The target is a bacterial DUF4258 domain-containing protein.

Target sequence: MAAETIDMRDDVTDKYGNLVYLTDERWDHIIEGHGILNGHRAEILSTVRSGKRRRSPYHPEIFFYKKTFRHLKGRLQKIEVVVAFHWQGDKSNNFIVTAYPA

Starting nanobody, numbered sequentially along the chain: QVQLVESGGGLVQAGGSLRLSCAASGYSVSTYTHGWFRQAPGKEREGVAAMNALGDQTLYADSVKGRFTISRDKGKNTVYLQMDSLKPEDTATYYCAARDSSRAGRTFPHWGQGTQVTVSS

Folding the sequences together gives this model.
């Protein structure tokens, strides 16, 4: 029985210098809703690193990053990643909320 | 086929050091998340240390912080656990475990056979 778990995270810095992270727990939730993205965690991180960012018009803490991946097929060629920008104590707390084909 | 082989366990006096090795095959250590776990007789297996696939994030159990260090050598495709200032309560079988970081799932499907560490007082 190999049911041991450890919840790690990956950090990525966007082109504006903001540190953003993706936890393994959040990754699992993304795949529950968007199974086509399984195996493409690197593309999600790449979308934050170098994708086009826009602010949500409804929620000022929410930003969308979008990137085209020409080497992927079908719906995977455009990935959008939703990031929440927060403050926790005296430091920033920016994390990936969800991702989907766009 | 993913395989993990631990080595480096043994008998050591309290205050001593050991370095455990986990030789990986069938994948690159830079694409998987690795954990070290331990189990003493009559106790549940517990996580000791972990490193993400990028290699820039590590975690340690509170009981080993400052004494144990996880690291890796990509050229040898090997993950290490450096154990310093060893205590009798560190006595356990130590296991290396790995999972593909690109896929969903936080459980570790791949385990080594274990290596025994015994710390005498």
């Amino acid at each position: 029985m190999a049911a041991e778990t450890i919840d790690m995270r990956d950090d990525v810095t966007d082109k504006y210098g903001n540190l953003v992270y993706l936890t393994d727990e959040r990754w699992d939730h993304i795949i529950e809703g968007h199974g086509i993205l399984n195996g493409h965690r690197a593309e999600i991180l790449s979308t934050v690193r170098s994708g086009k960012r826009r602010r949500s018009p409804y929620h000022p803490e929410i930003f969308f990053y979008k990137k085209t991946f020409r080497h992927l097929k079908g719906r995977l060629q455009k990935i959008e990643v939703v990031v929440a920008f927060h403050w926790q104590g005296d430091k920033s707390n920016n994390f990936i909320v969800t991702a989907y084909p766009a | 086929q993913v395989q993990l082989v631990e080595s480096g366990g043994g008998l050591v006096q309290a205050g001593g050091s050991l370095r455990l090795s986990c030789a990986a095959s069938g994948y690159s250590v830079s694409t998987y998340t690795h954990g070290w776990f331990r189990q003493a007789p009559g106790k549940e297996r517990e996580g000791v240390a972990a490193m993400n696939a990028l290699g820039d994030q590590t975690l340690y159990a509170d009981s080993v912080k400052g004494r144990f260090t996880i690291s890796r050598d990509k050229g040898k495709n090997t993950v290490y656990l450096q154990m310093d200032s060893l205590k009798p309560e560190d006595t356990a079988t130590y296991y290396c475990a790995a999972r593909d970081s690109s896929r969903a799932g936080r459980t570790f499907p791949h385990w080594g056979q274990g290596t025994q560490v015994t710390v005498s007082s």

All structures and outcomes described here are computed predictions, not measurements.

## Variant 1: S101D and F108L

Adding S101D and F108L to the binder's CDR3 should make binding much weaker. Leu108 preserves the phenylalanine's backbone hydrogen bond to target Glu4 and its contact with Ile6. Ser101 only grazes target Trp27 and Arg41, whereas Asp101 brings a negative charge near target Asp10. Repulsion is a plausible cause, though the mutations are not tested separately.

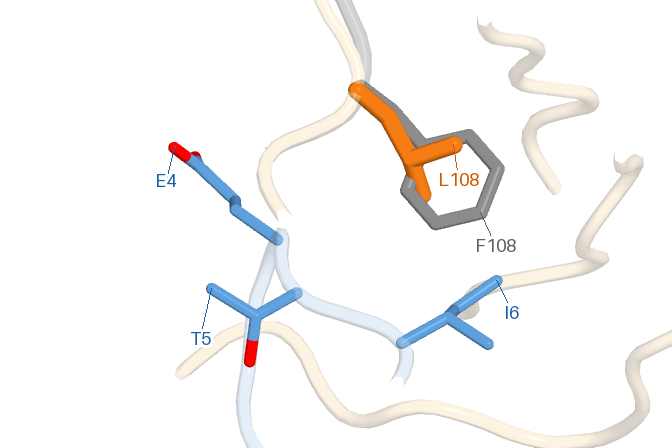
F108L beside target Glu4, Thr5 and Ile6, with the old side chain gray, the new one orange and target residues blue. The close-ups each come from a single predicted structure, whose polar contacts are dashed; a bond that most other predictions lack is treated as absent in the text.

## Variant 2: L54V and S101L

The L54V/S101L variant is predicted to perform far worse than the best design so far, still the starting sequence. Valine shortens CDR2's Leu54, which rests against target Asp10, while leucine adds nonpolar bulk at 101. The complex cannot be modelled reliably, so neither mutation can be singled out.

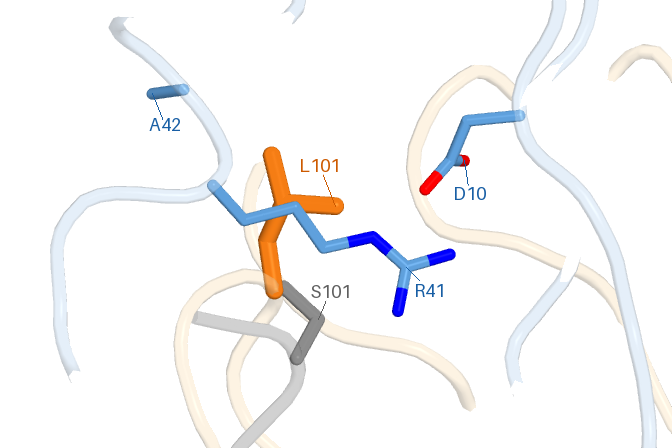
S101L with target Asp10, Arg41 and Ala42.

## Variant 3: G35W and G105N

For G35W with G105N, the computed result is a large loss in binding. Gly35 in CDR1 has no consistent target contact, while Gly105 in CDR3 hydrogen-bonds through its backbone to target Asp28. No dependable binding pose emerges. Replacing glycine adds bulk and restricts the backbone, which might disturb either site.

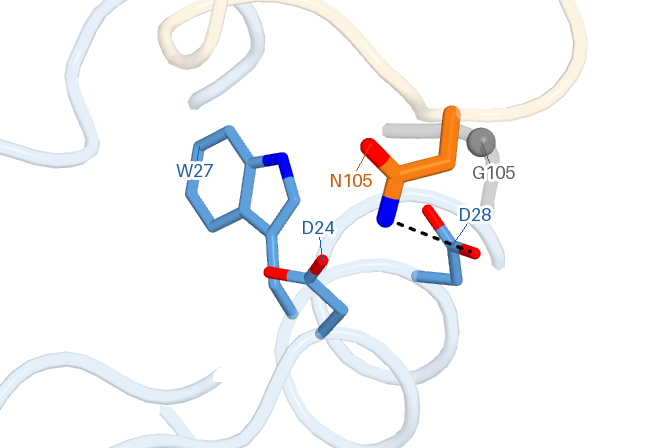
G105N with target Asp24, Trp27 and Asp28.

## Variant 4: R99W and R106H

Next come R99W and R106H in CDR3, predicted to reduce binding sharply. Arg99 forms a salt bridge with target Asp24 and a hydrogen bond to the Ile6 backbone; tryptophan only leans on Ile6. His106 replaces the arginine's salt bridge to target Asp28 with a hydrogen bond and loses contact with Thr5 and Glu25. This acidic helix probably needs positively charged partners.

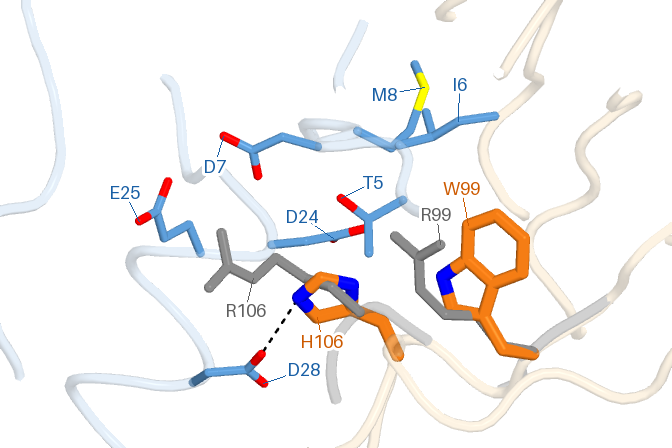
R99W and R106H with target Ile6, Asp24, Glu25 and Asp28.

## Variant 5: R99K and S102Y

Introduced together, R99K and S102Y are a major setback for modelled binding. Lys99 keeps the salt bridge to target Asp24 but drops the hydrogen bond to Ile6. Tyr102 retains the serine's backbone bond to target Gly39 and reaches Ala42, while binder residues 103 and 104 lose contacts. Arginine's branched tip may matter beyond its charge, although the tyrosine could also be responsible.

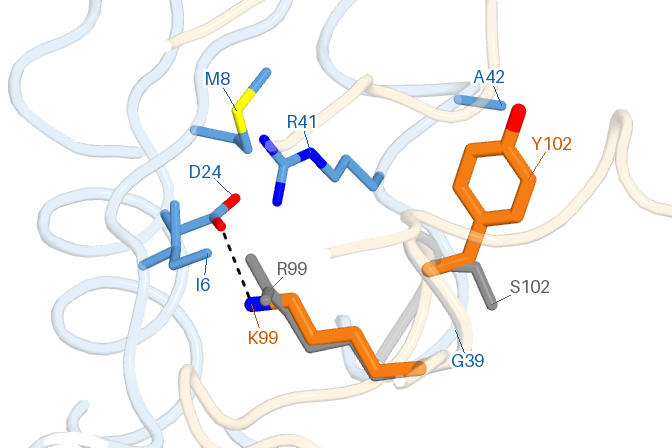
R99K and S102Y with target Ile6, Asp24, Gly39 and Ala42.

## Variant 6: D56V and R103Y

Adding D56V and R103Y should make binding tighter. In CDR3, Tyr103 keeps the arginine's backbone hydrogen bond to target Trp27 and extends its contact from Asn38 to Gly39, a loop that may suit a flat ring. In CDR2, Asp56 brushes target Asp11, while valine makes no lasting contact and may relieve repulsion. Neighboring Gln57 trades its hydrogen bond with Asp11 for one to the target's Arg9 backbone. Either mutation could contribute, and both are carried forward in the best design so far.

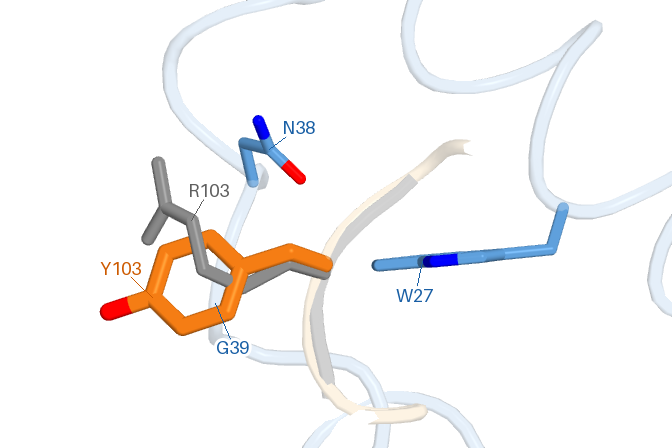
R103Y with target Trp27, Asn38 and Gly39.

## Variant 7: A50V and A104V

The A50V/A104V variant is predicted to fall far below the best design so far. Ala50 in CDR2 lies against target Ile6 and Met8, and Ala104 in CDR3 against Asp28 and Ile31. The variant yields no trustworthy pose, suggesting that at least one site lacks room for a branched side chain.

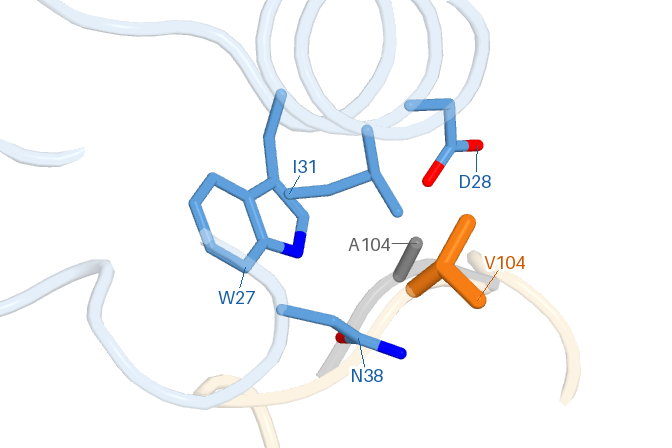
A104V with target Trp27, Asp28, Ile31 and Asn38.

## Variant 8: S102N and R106S

For S102N with R106S, the modelled result is a loss in binding. Asn102 keeps its contacts with target Gly39 and adds hydrogen bonds to the backbone of Arg41 and Ala42. Ser106, however, only skims the target, giving up the Asp28 salt bridge and contacts with Asp7, Asp24 and Glu25. That loss likely outweighs the new bonds.

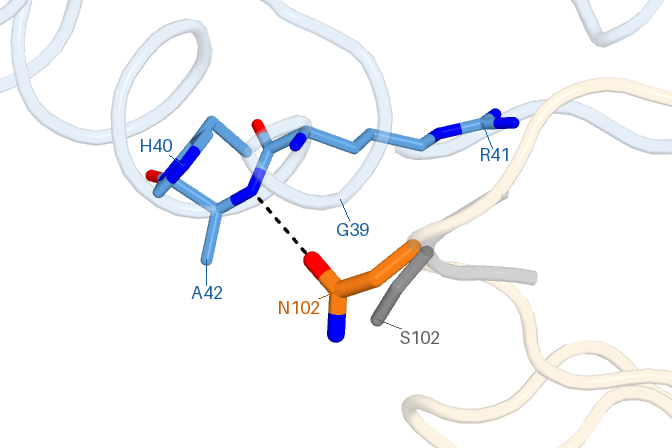
S102N with target Gly39, His40, Arg41 and Ala42.

## Variant 9: L54Y and R106N

With L54Y and R106N, the prediction is greatly reduced binding. Tyr54 stays against target Asp10 and also reaches Leu45. Asn106 touches target Thr5 and forms a backbone hydrogen bond with Ile6, but leaves the acidic helix. Every replacement of Arg106 loses the Asp28 salt bridge, a likely shared cause, though each comes with another mutation.

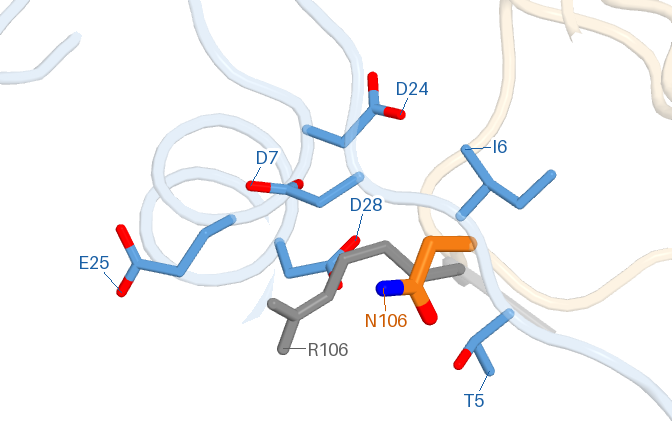
R106N with target Thr5, Ile6, Asp24, Glu25 and Asp28.

## Variant 10: A104D and G105R

In this binder, A104D and G105R are a predicted setback. Arg105 contacts target Asp28 and Ile31 and forms a salt bridge with Glu32, but lacks the glycine's backbone bond to Asp28. Asp104 gives up the alanine's contacts with Asp28 and Ile31 and its backbone bond to target Asn38, merely grazing Trp27. A carboxylate probably fits poorly between acidic and nonpolar neighbors.

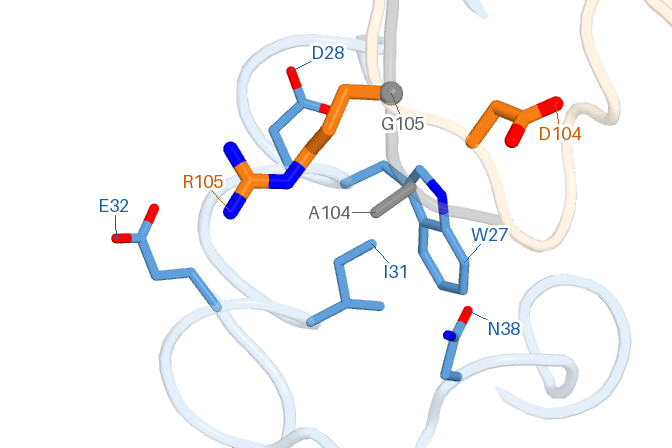
A104D and G105R with target Asp28, Ile31, Glu32 and Asn38.

## Variant 11: S101Y

Adding S101Y alone should make binding weaker. The ring settles against target Arg41, which serine only brushes, and no contact is lost elsewhere. The contacts do not explain the decline.

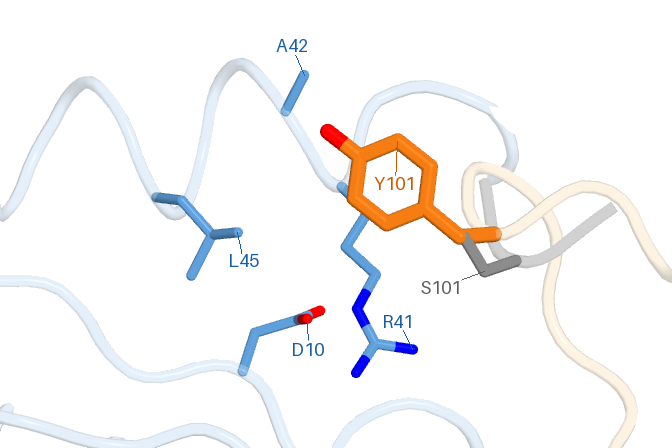
S101Y with target Asp10, Arg41, Ala42 and Leu45.

## Variant 12: T107L

The T107L variant is expected to perform on par with the best design so far. This CDR3 side chain shifts from target Ala3 to Glu4 and Thr5, while binder Tyr103 loses its backbone bond to target Trp27. The changes appear to balance, and Thr107 stays.

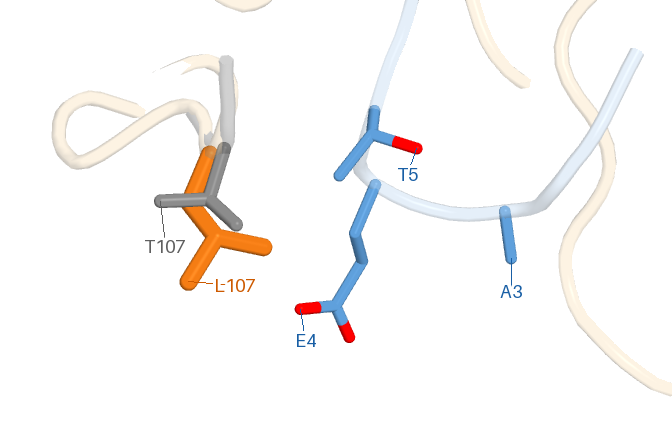
T107L with target Ala3, Glu4 and Thr5.

## Variant 13: F108W

For F108W, the computed result is a gain in binding. Tryptophan keeps the phenylalanine's contact with target Ile6, extends onto Ala3 and hydrogen-bonds to the Ala3 backbone. Its larger ring and NH donor seem well suited to the target's N-terminal segment.

Elsewhere, binder Gly47 gains a backbone bond to target Met1, and binder Ser101 gains backbone bonds to Trp27 and Arg41. Some contacts disappear, including the bond from binder Tyr103 to Trp27. F108W joins D56V and R103Y in the best design so far.

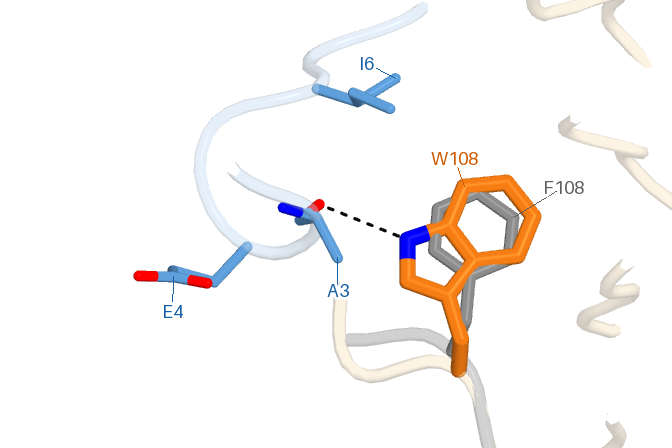
F108W with target Ala3, Glu4 and Ile6.

## Variant 14: Y103R and W108F

Reverting with Y103R and W108F is predicted to reduce binding sharply. Arg103 regains the backbone bond to target Trp27 but loses Gly39. Phe108 recovers a backbone bond to target Glu4 but loses Ala3, and binder Ser101's backbone bonds to the target vanish. Only D56V remains, so it apparently cannot sustain the gains without the two aromatic mutations.

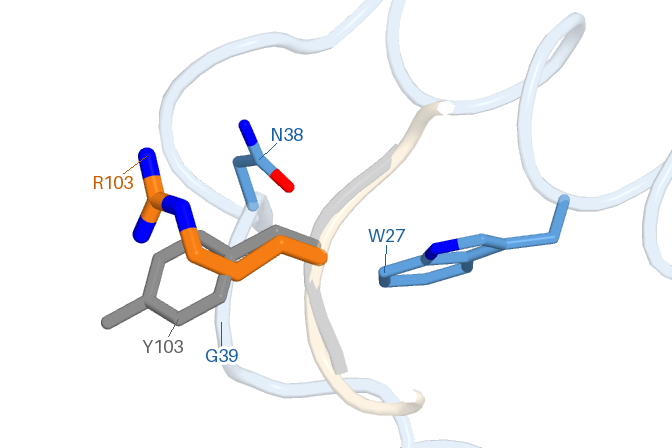
Y103R with target Trp27, Asn38 and Gly39.

## Variant 15: S101N

Introduced alone, S101N is a large setback for modelled binding. Asparagine adds a hydrogen bond to target Asp10 and keeps the backbone bond to Trp27, but now only touches Arg41. Binder Ser102 loses its bond to target Trp27, and binder Arg106 leaves Glu25. Every larger residue tried at 101 appears in a poorer variant, suggesting that serine's small size helps seat the loop.

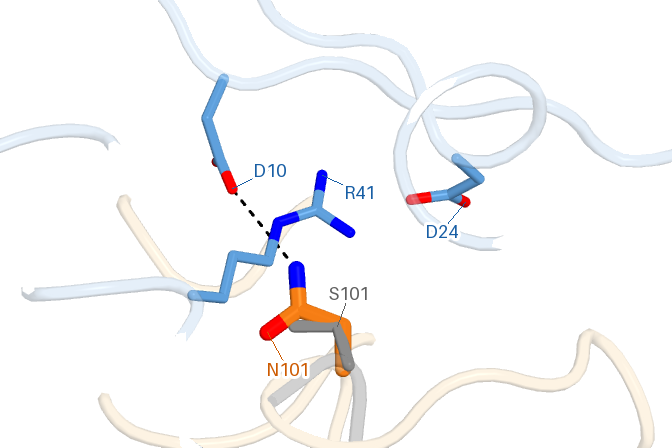
S101N with target Asp10, Asp24 and Arg41.

## Variant 16: Q57R and Y103S

Adding Q57R and Y103S should make binding much weaker. Gln57 rests on target Met8 and bonds to the Arg9 backbone, while Tyr103 covers target Asn38 and Gly39. The variant's pose is too uncertain to interpret. A positive charge near Arg9, the missing ring, or both could be responsible.

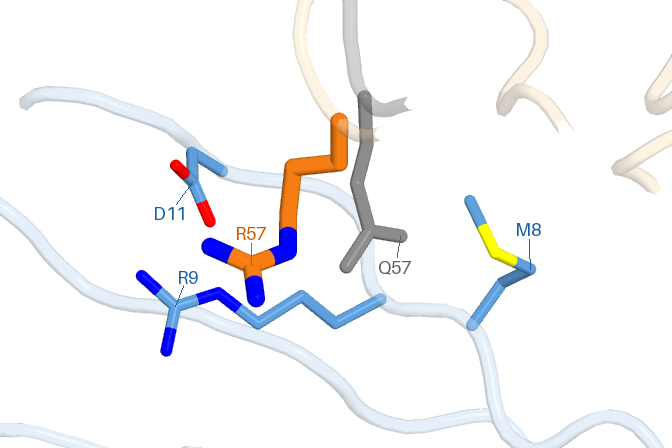
Q57R with target Met8, Arg9 and Asp11.

## Variant 17: G105H

The G105H variant is predicted to perform far worse than the best design so far. Histidine keeps the backbone bond to target Asp28 but adds no contact of its own. Binder Ser101, Ser102 and Arg106 lose interactions with target Arg41, Trp27 and Glu25, respectively. Together with the asparagine and arginine variants, this suggests that glycine permits a loop shape that other residues disturb.

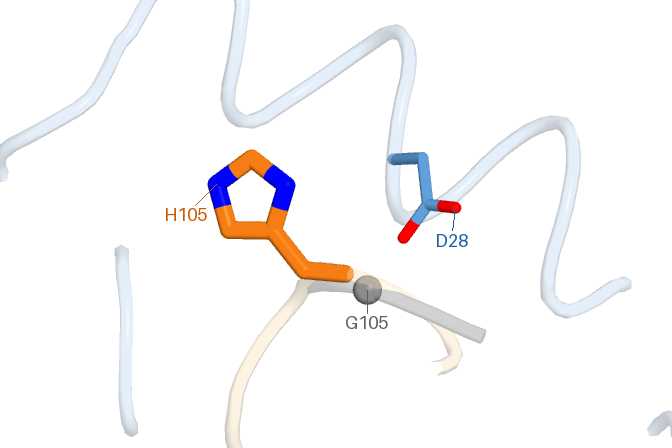
G105H with target Asp28.

## What this target wants

The best design overall is variant 13, carrying D56V, R103Y and F108W. It is predicted to bind far better than the start, with a confidently modelled interface.

Final sequence: QVQLVESGGGLVQAGGSLRLSCAASGYSVSTYTHGWFRQAPGKEREGVAAMNALGVQTLYADSVKGRFTISRDKGKNTVYLQMDSLKPEDTATYYCAARDSSYAGRTWPHWGQGTQVTVSS

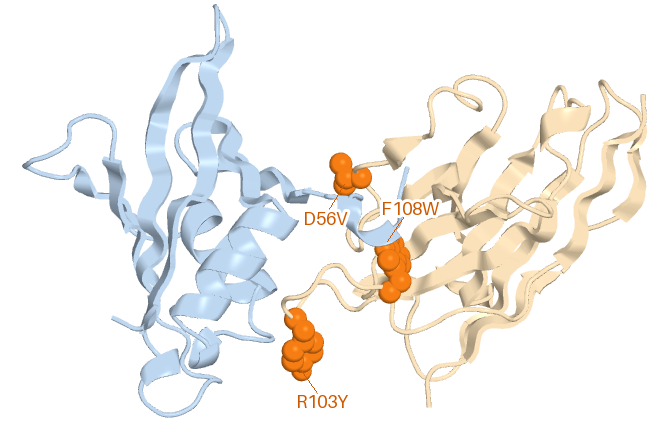
The final complex, with the target pale blue, the binder pale orange and side chains that differ from the start as orange spheres.

The predictions favor arginines at binder positions 99 and 106, paired with Asp24 and Asp28 on the target's acidic helix. They favor tryptophan at 108 against target Ala3 and Ile6, and tyrosine at 103 against Asn38 and Gly39, though the tyrosine's gain comes alongside Val56.

Between the arginines, they favor small residues. Binder Ser101, Ser102, Ala104 and Gly105 make backbone hydrogen bonds to the target's Trp27, Asp28 and Asn38 to Arg41 region. In CDR2, Ala50, Asn52, Leu54, Gln57 and Leu59 supply compact nonpolar surfaces and neutral hydrogen bonds along target Met8 to Asp10.

The predictions argue against enlarging binder positions 101 or 105 and, less directly, against replacing either arginine, crowding the alanines at 50 and 104, or placing negative charge near the target's aspartates. A new contact often fails to improve predicted binding when existing ones are lost to make it.